An arginine on one of the target's loops stood out at this site: in the starting model, side chains from both helices of the binder gathered around it. The target was a bacterial DUF488 domain-containing protein, and the binder was a 63-residue minibinder. Every structure here, and every gain, loss or neutral effect, was computed rather than measured.

Target sequence: MIRIKRVYEAPAPDDGPRFLVDRLWPRGLKKEELQLAGWLKEVAPSDALRHWFGHDSAKWEEFCQRYYAELETNSVAWQPLLDMARRQSITLLCSAHDKEHNNAVALRLFLESRIDDGH

Starting binder: SELERLEFKLIDLQNELRNAEGDLEEAVREGSPGAMALARLLRKIIREVRTDIRETKAQIAAQ

That arginine, the target's Arg27, formed salt bridges with binder Glu16 and Asp52. The binder's first helix also ran past the target's His51, His55 and His97, while its second reached the target's Tyr8. Each step edited the current lead, which at first was this starting design.

In the first step, D12V/N15Y/E26D seemed to diminish predicted affinity greatly. Binder Asp12 had formed a salt bridge with the target's Arg50 and a hydrogen bond with His51, neither possible for a valine side chain. Binder Asn15 had touched the target's His55, and Glu26 had paired with its Lys99. The variant could not be placed reliably, so its contacts were unknown.

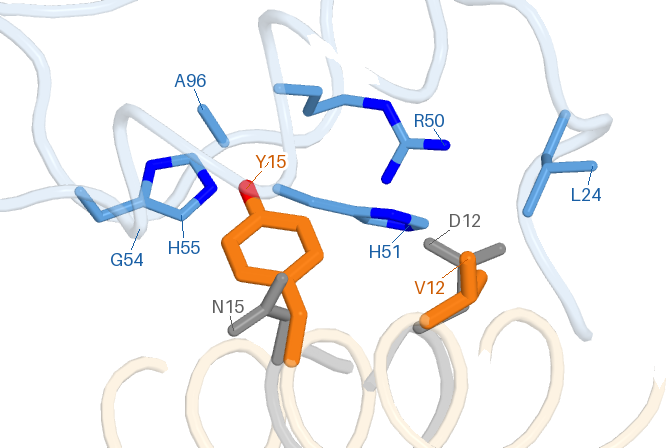
D12V and N15Y near the target's Arg50, His51 and His55, with old side chains gray, new ones orange and target residues blue. Dashes in these pictures mark polar contacts in a single prediction; the text follows the consensus of the predictions, so the two can differ.

Next, R18K/N19V/L38M was examined, and predicted binding was sharply diminished. Binder Asn19 had hydrogen-bonded to the target's His55 and the backbone of His97, whereas Arg18 only grazed the target's Gly54 and Leu38 rested against its Tyr8. Losing the polar group at 19 was a plausible cause, but no dependable complex emerged to check this against.

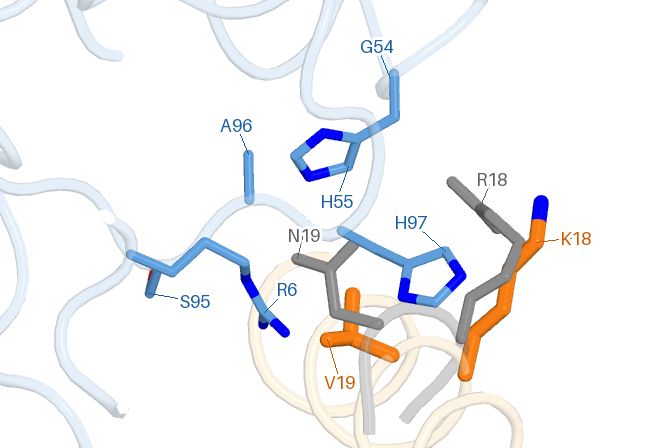
N19V and R18K beside the target's Gly54, His55 and His97.

Carrying G22T/E48W, the binder formed a weaker predicted interaction than the current lead. Its Thr22 pressed against the target's His97, and Trp48, on the second helix, covered Arg27 and Gly28. Binder Asn19 shifted from the target's His55 toward Ser95 and Ala96, and Glu26 lost its salt bridge. The added bulk may have disturbed the fit along the first helix.

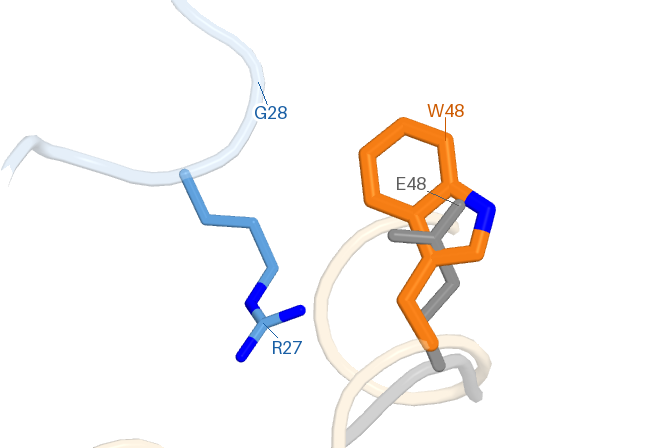
E48W with the target's Arg27 and Gly28.

Compared with the current lead, the binder carrying I11A/N15E showed essentially no change in predicted affinity. Its smaller Ala11 still reached the target's His51, and Glu15 gained a salt bridge to Arg50 and a hydrogen bond to His55. Binder Asn19 lost its own bond to that histidine, so gains and losses may have cancelled.

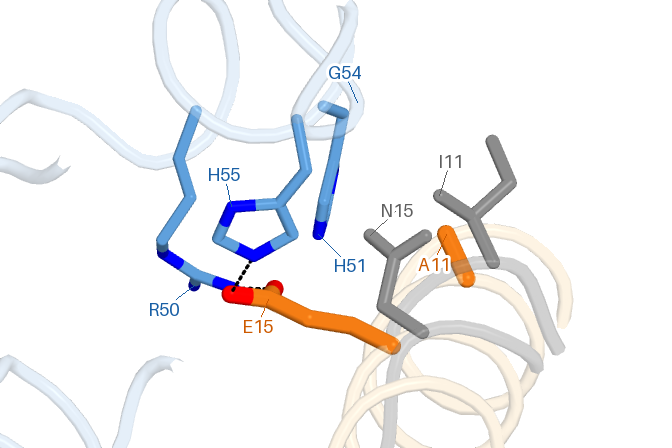
N15E and I11A near the target's Arg50, His51 and His55.

E26R/L41Y made modelled binding much weaker. Binder Tyr41 gained hydrogen bonds to the target's backbone at Arg27 and Gly28, and Arg26 bonded to His97. However, the arginine replaced a salt bridge with a positive charge close to the target's Arg6 and Lys99. Repulsion was the likeliest explanation, although the edits were not tested apart.

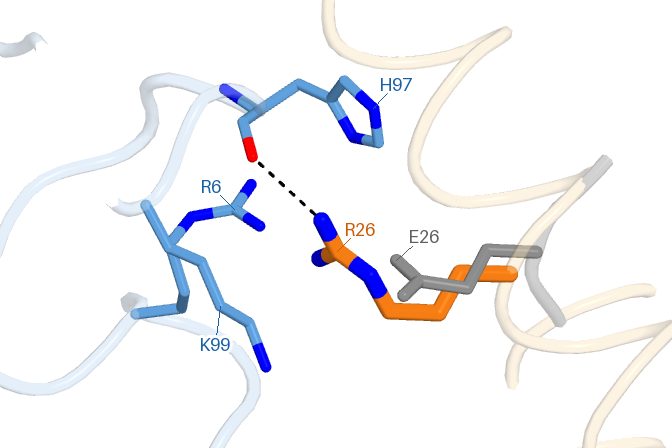
E26R among the target's Arg6, His97 and Lys99.

F8K/I11A appeared to diminish predicted affinity. Both binder positions, early in the first helix, touched the target's His51 before and after, so the contacts did not explain the loss. I11A had been tolerated alongside N15E, which cast some suspicion on the lysine, but Glu15 could have masked a cost of the alanine.

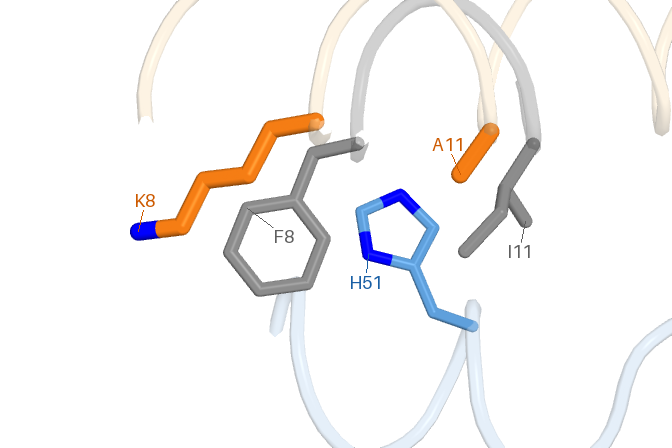
F8K and I11A beside the target's His51.

When N19D/I45M was examined, predicted binding was enhanced, and this variant became the current lead. Binder Asp19 kept the hydrogen bond to the target's His55 and the contact with His97, though the bond to the His97 backbone dropped out and binder Asn15 eased away from His55. Met45 lay against the target's Arg27, as isoleucine had. A carboxylate may suit the histidines and nearby positive charges, and flexible methionine may fit the arginine better, but the contacts showed no clear gain.

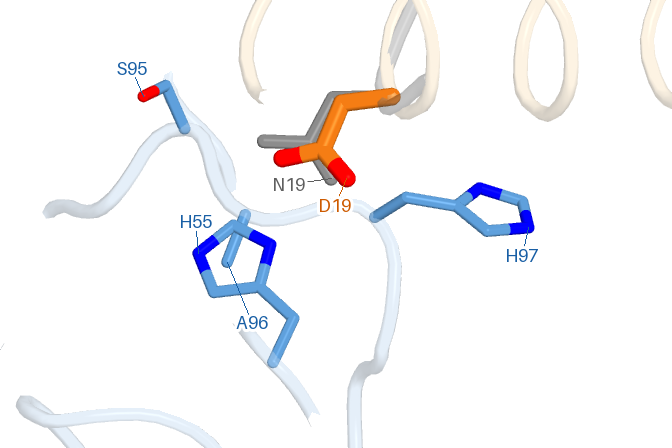
N19D with the target's His55, Ser95, Ala96 and His97.

With E16D/L38Y/L41V, the binder's predicted interaction was far weaker than that of the current lead, and its position on the target was uncertain. Shortening binder Glu16 may have strained its salt bridge to the target's Arg27. Both binder leucines had leaned on the target's Tyr8, so enlarging one and shrinking the other could also have spoiled that fit.

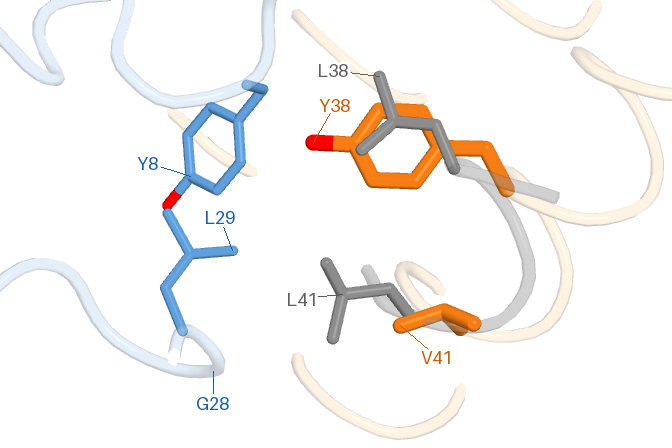
L38Y and L41V near the target's Tyr8, Gly28 and Leu29.

Relative to the current lead, the binder carrying F8Y/D12G showed a large loss of predicted affinity. Glycine gave up binder Asp12's salt bridge to the target's Arg50, its hydrogen bond to His51 and its contact with Leu24; glycine also tends to destabilize helices. The binder's new tyrosine moved from the target's His51 to Ala48, and binder Glu48 lost a salt bridge that it made to Arg27 in the lead.

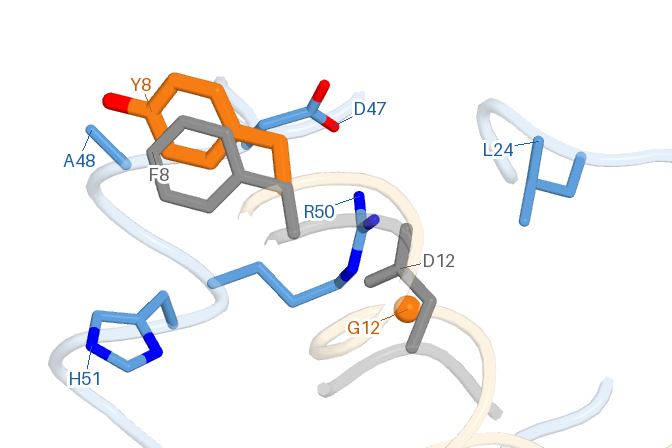
D12G and F8Y near the target's Leu24, Ala48, Arg50 and His51.

F8T/D19S/D52Q made computed binding far weaker. Binder Thr8 still touched the target's His51, but Ser19 bonded only to the backbone of His97 and no longer reached His55. On the second helix, Gln52 reduced a salt bridge with the target's Arg27 to a hydrogen bond. Removing negative charge from this positively charged site probably contributed.

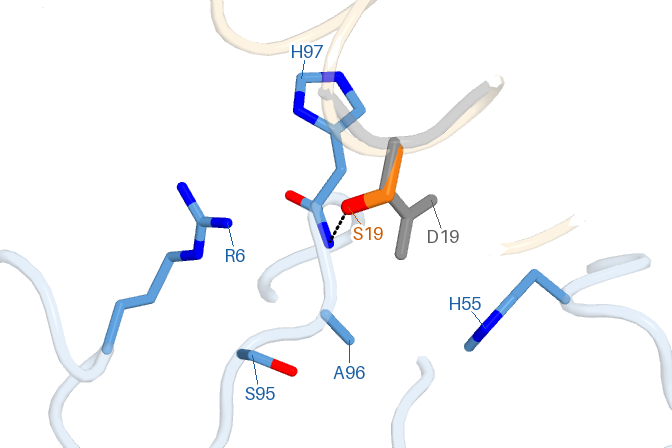
D19S with the target's Arg6, His55 and His97.

L13M/E16L/D52V seemed to diminish predicted affinity severely, leaving no trustworthy model of the complex. Binder Leu13 had only brushed the target's Arg27, but Glu16 and Asp52 had both formed salt bridges with it. Hydrophobic replacements cannot balance an arginine's charge, which made those edits the natural suspects.

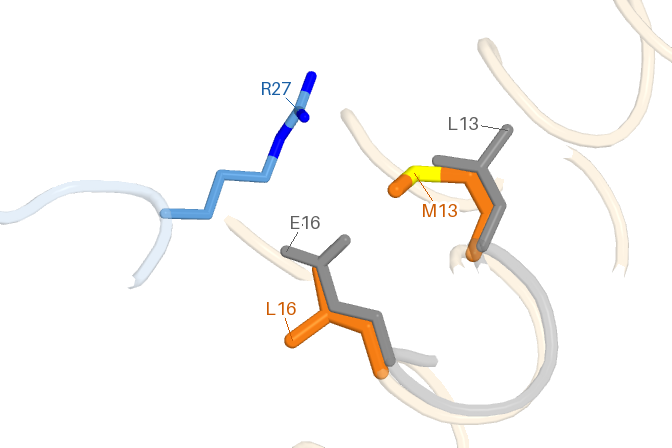
E16L and L13M beside the target's Arg27.

The next step examined D19N/A37I/M45I, which diminished predicted binding. It restored the starting residues at binder positions 19 and 45, while position 37 stayed clear of the target. Asn19 regained its bond to the backbone of the target's His97, Asn15 returned to His55 and Ile45 touched Arg27. The result supported the Asp19 and Met45 pairing without separating them, and showed that extra contacts need not improve a prediction.

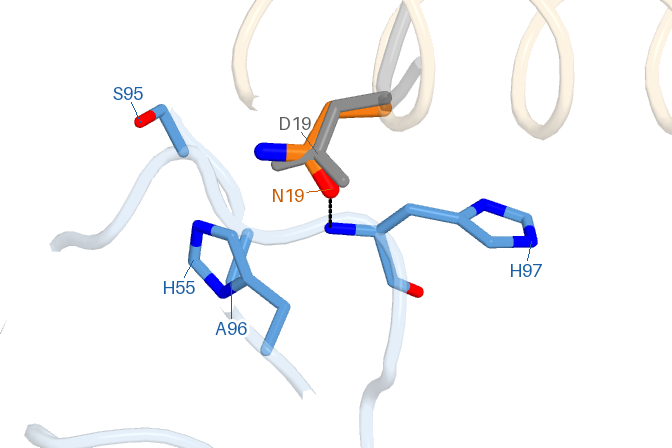
D19N with the target's His55, Ser95, Ala96 and His97.

Carrying F8Y/G22S, the binder formed a predicted interaction that roughly matched that of the current lead. This time its tyrosine stayed against the target's His51. Binder Ser22 met the target's His97, while Arg18 lost a hydrogen bond to the Gly54 backbone. Since F8Y was tolerated here, D12G became the likelier cause of the earlier large loss.

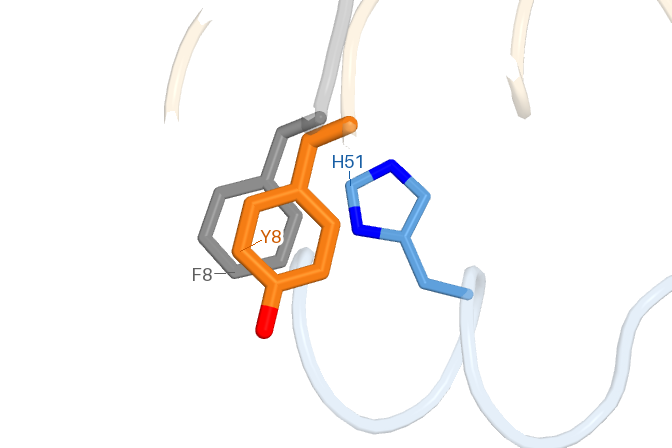
F8Y beside the target's His51.

Compared with the current lead, the binder carrying F8N/L41F showed a gain in predicted affinity, and both edits were kept. Its Asn8 still touched the target's His51, so that contact needed no aromatic ring. Where binder Leu41 had rested on the target's Tyr8, Phe41 spread across Tyr8, Gly28 and Leu29. This broader nonpolar contact plausibly drove the gain, despite the loss of binder Glu48's salt bridge, though it was not tested alone.

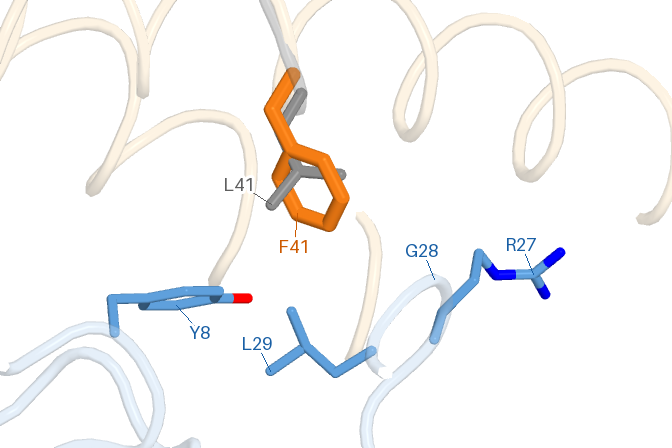
L41F with the target's Tyr8, Gly28 and Leu29.

L13Y/N15L/A20F made predicted binding stronger, and the variant became the current lead. Binder Tyr13 only skimmed the target's Arg27, as leucine had. Leu15 settled against the target's Gly54 and His55, with a backbone hydrogen bond to the latter, and Phe20 reached Arg27, which alanine had not. Binder Arg18 and Asp19 also closed on the target's His55, and Met45 on Gly28. Aromatic rings pair well with arginine and leucine favors helices, so either could have helped.

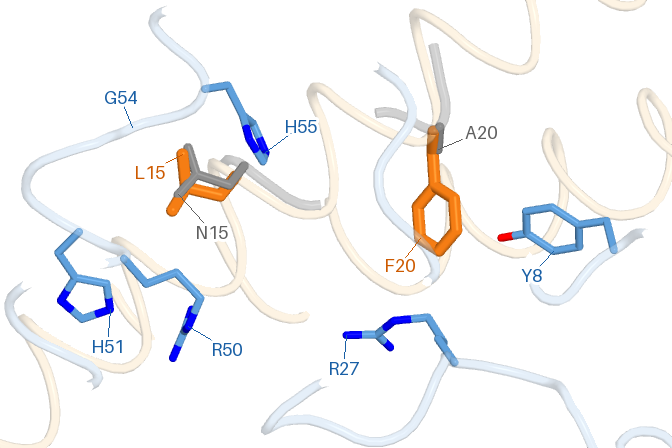
N15L and A20F near the target's Arg27, Gly54 and His55.

D19N/D23Q appeared to diminish predicted affinity. Binder Asn19 left the target's His55 and bonded to the backbone of Ser95 and His97. Gln23 reached the target's Tyr8 and Ser95 but lacked Asp23's salt bridge to Arg6 and hydrogen bond to His97. Binder Glu26 picked up Arg6, while Arg18 and Phe41 slipped from the target's His55 and Leu29, respectively. Neutral amides apparently served this region less well than acids.

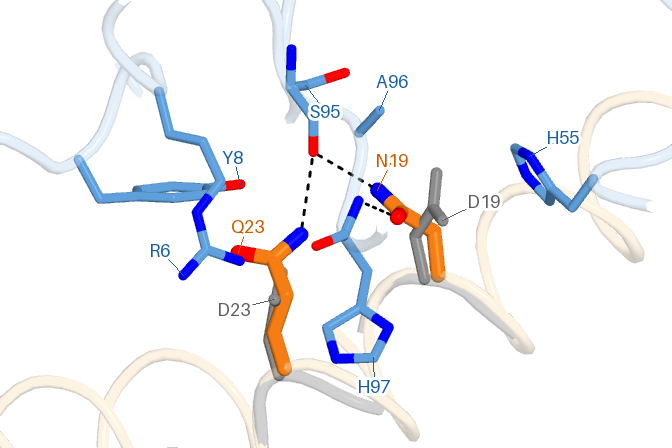
D19N and D23Q among the target's Arg6, Tyr8, His55 and His97.

On examination, D12E/D19T/F41Q greatly diminished modelled binding. Binder Glu12 kept the aspartate's contacts, but its longer side chain brought negative charge near the target's Asp47. Thr19 held the bond to the target's His55 but lost Ala96 and the His97 backbone, and Gln41 made no lasting contact. Binder Arg18, Glu26 and Leu38 also lost their partners. Any of the edits could have contributed.

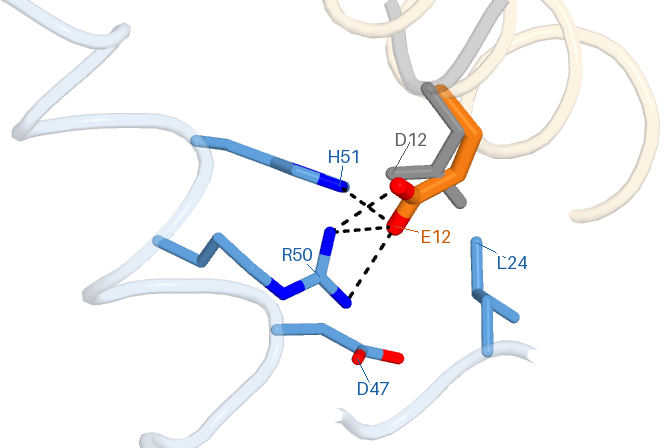
D12E with the target's Leu24, Asp47, Arg50 and His51.

The best design overall carried F8N/L13Y/N15L/N19D/A20F/L41F/I45M. It was predicted to bind far better than the starting design, with a confidently modelled interface in which binder Glu48 again paired with the target's Arg27.

Final binder: SELERLENKLIDYQLELRDFEGDLEEAVREGSPGAMALARFLRKMIREVRTDIRETKAQIAAQ

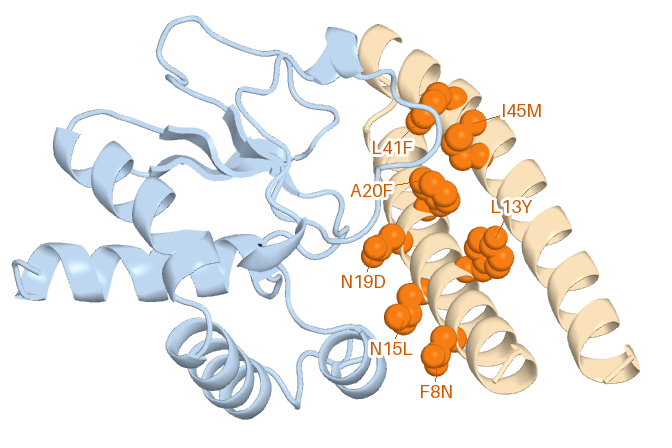
The final complex, with the target pale blue, the binder pale orange and side chains that differ from the start as orange spheres.

For this target, the predictions favored acidic side chains facing its basic and histidine residues: binder Asp12 at Arg50 and His51, Asp19 between His55 and His97, Asp23 at Arg6 and His97, and Glu26 at Lys99. They also favored surrounding the target's Arg27 with both charge and nonpolar surface, supplied by binder Glu16, Glu48 and Asp52 together with Phe20, Met45 and Val49. The best model placed binder Leu15 against the target's Gly54 and His55, Leu38 against its Tyr8, and Phe41 across its Tyr8, Gly28 and Leu29. Binder position 8 was more permissive, accepting tyrosine or asparagine.

The predictions disfavored variants that neutralized those acids, changed their length or put a positive charge at binder position 26, as well as those with valine, glutamine or tyrosine at 41. Because edits always came in groups, these preferences for individual positions remained inferences.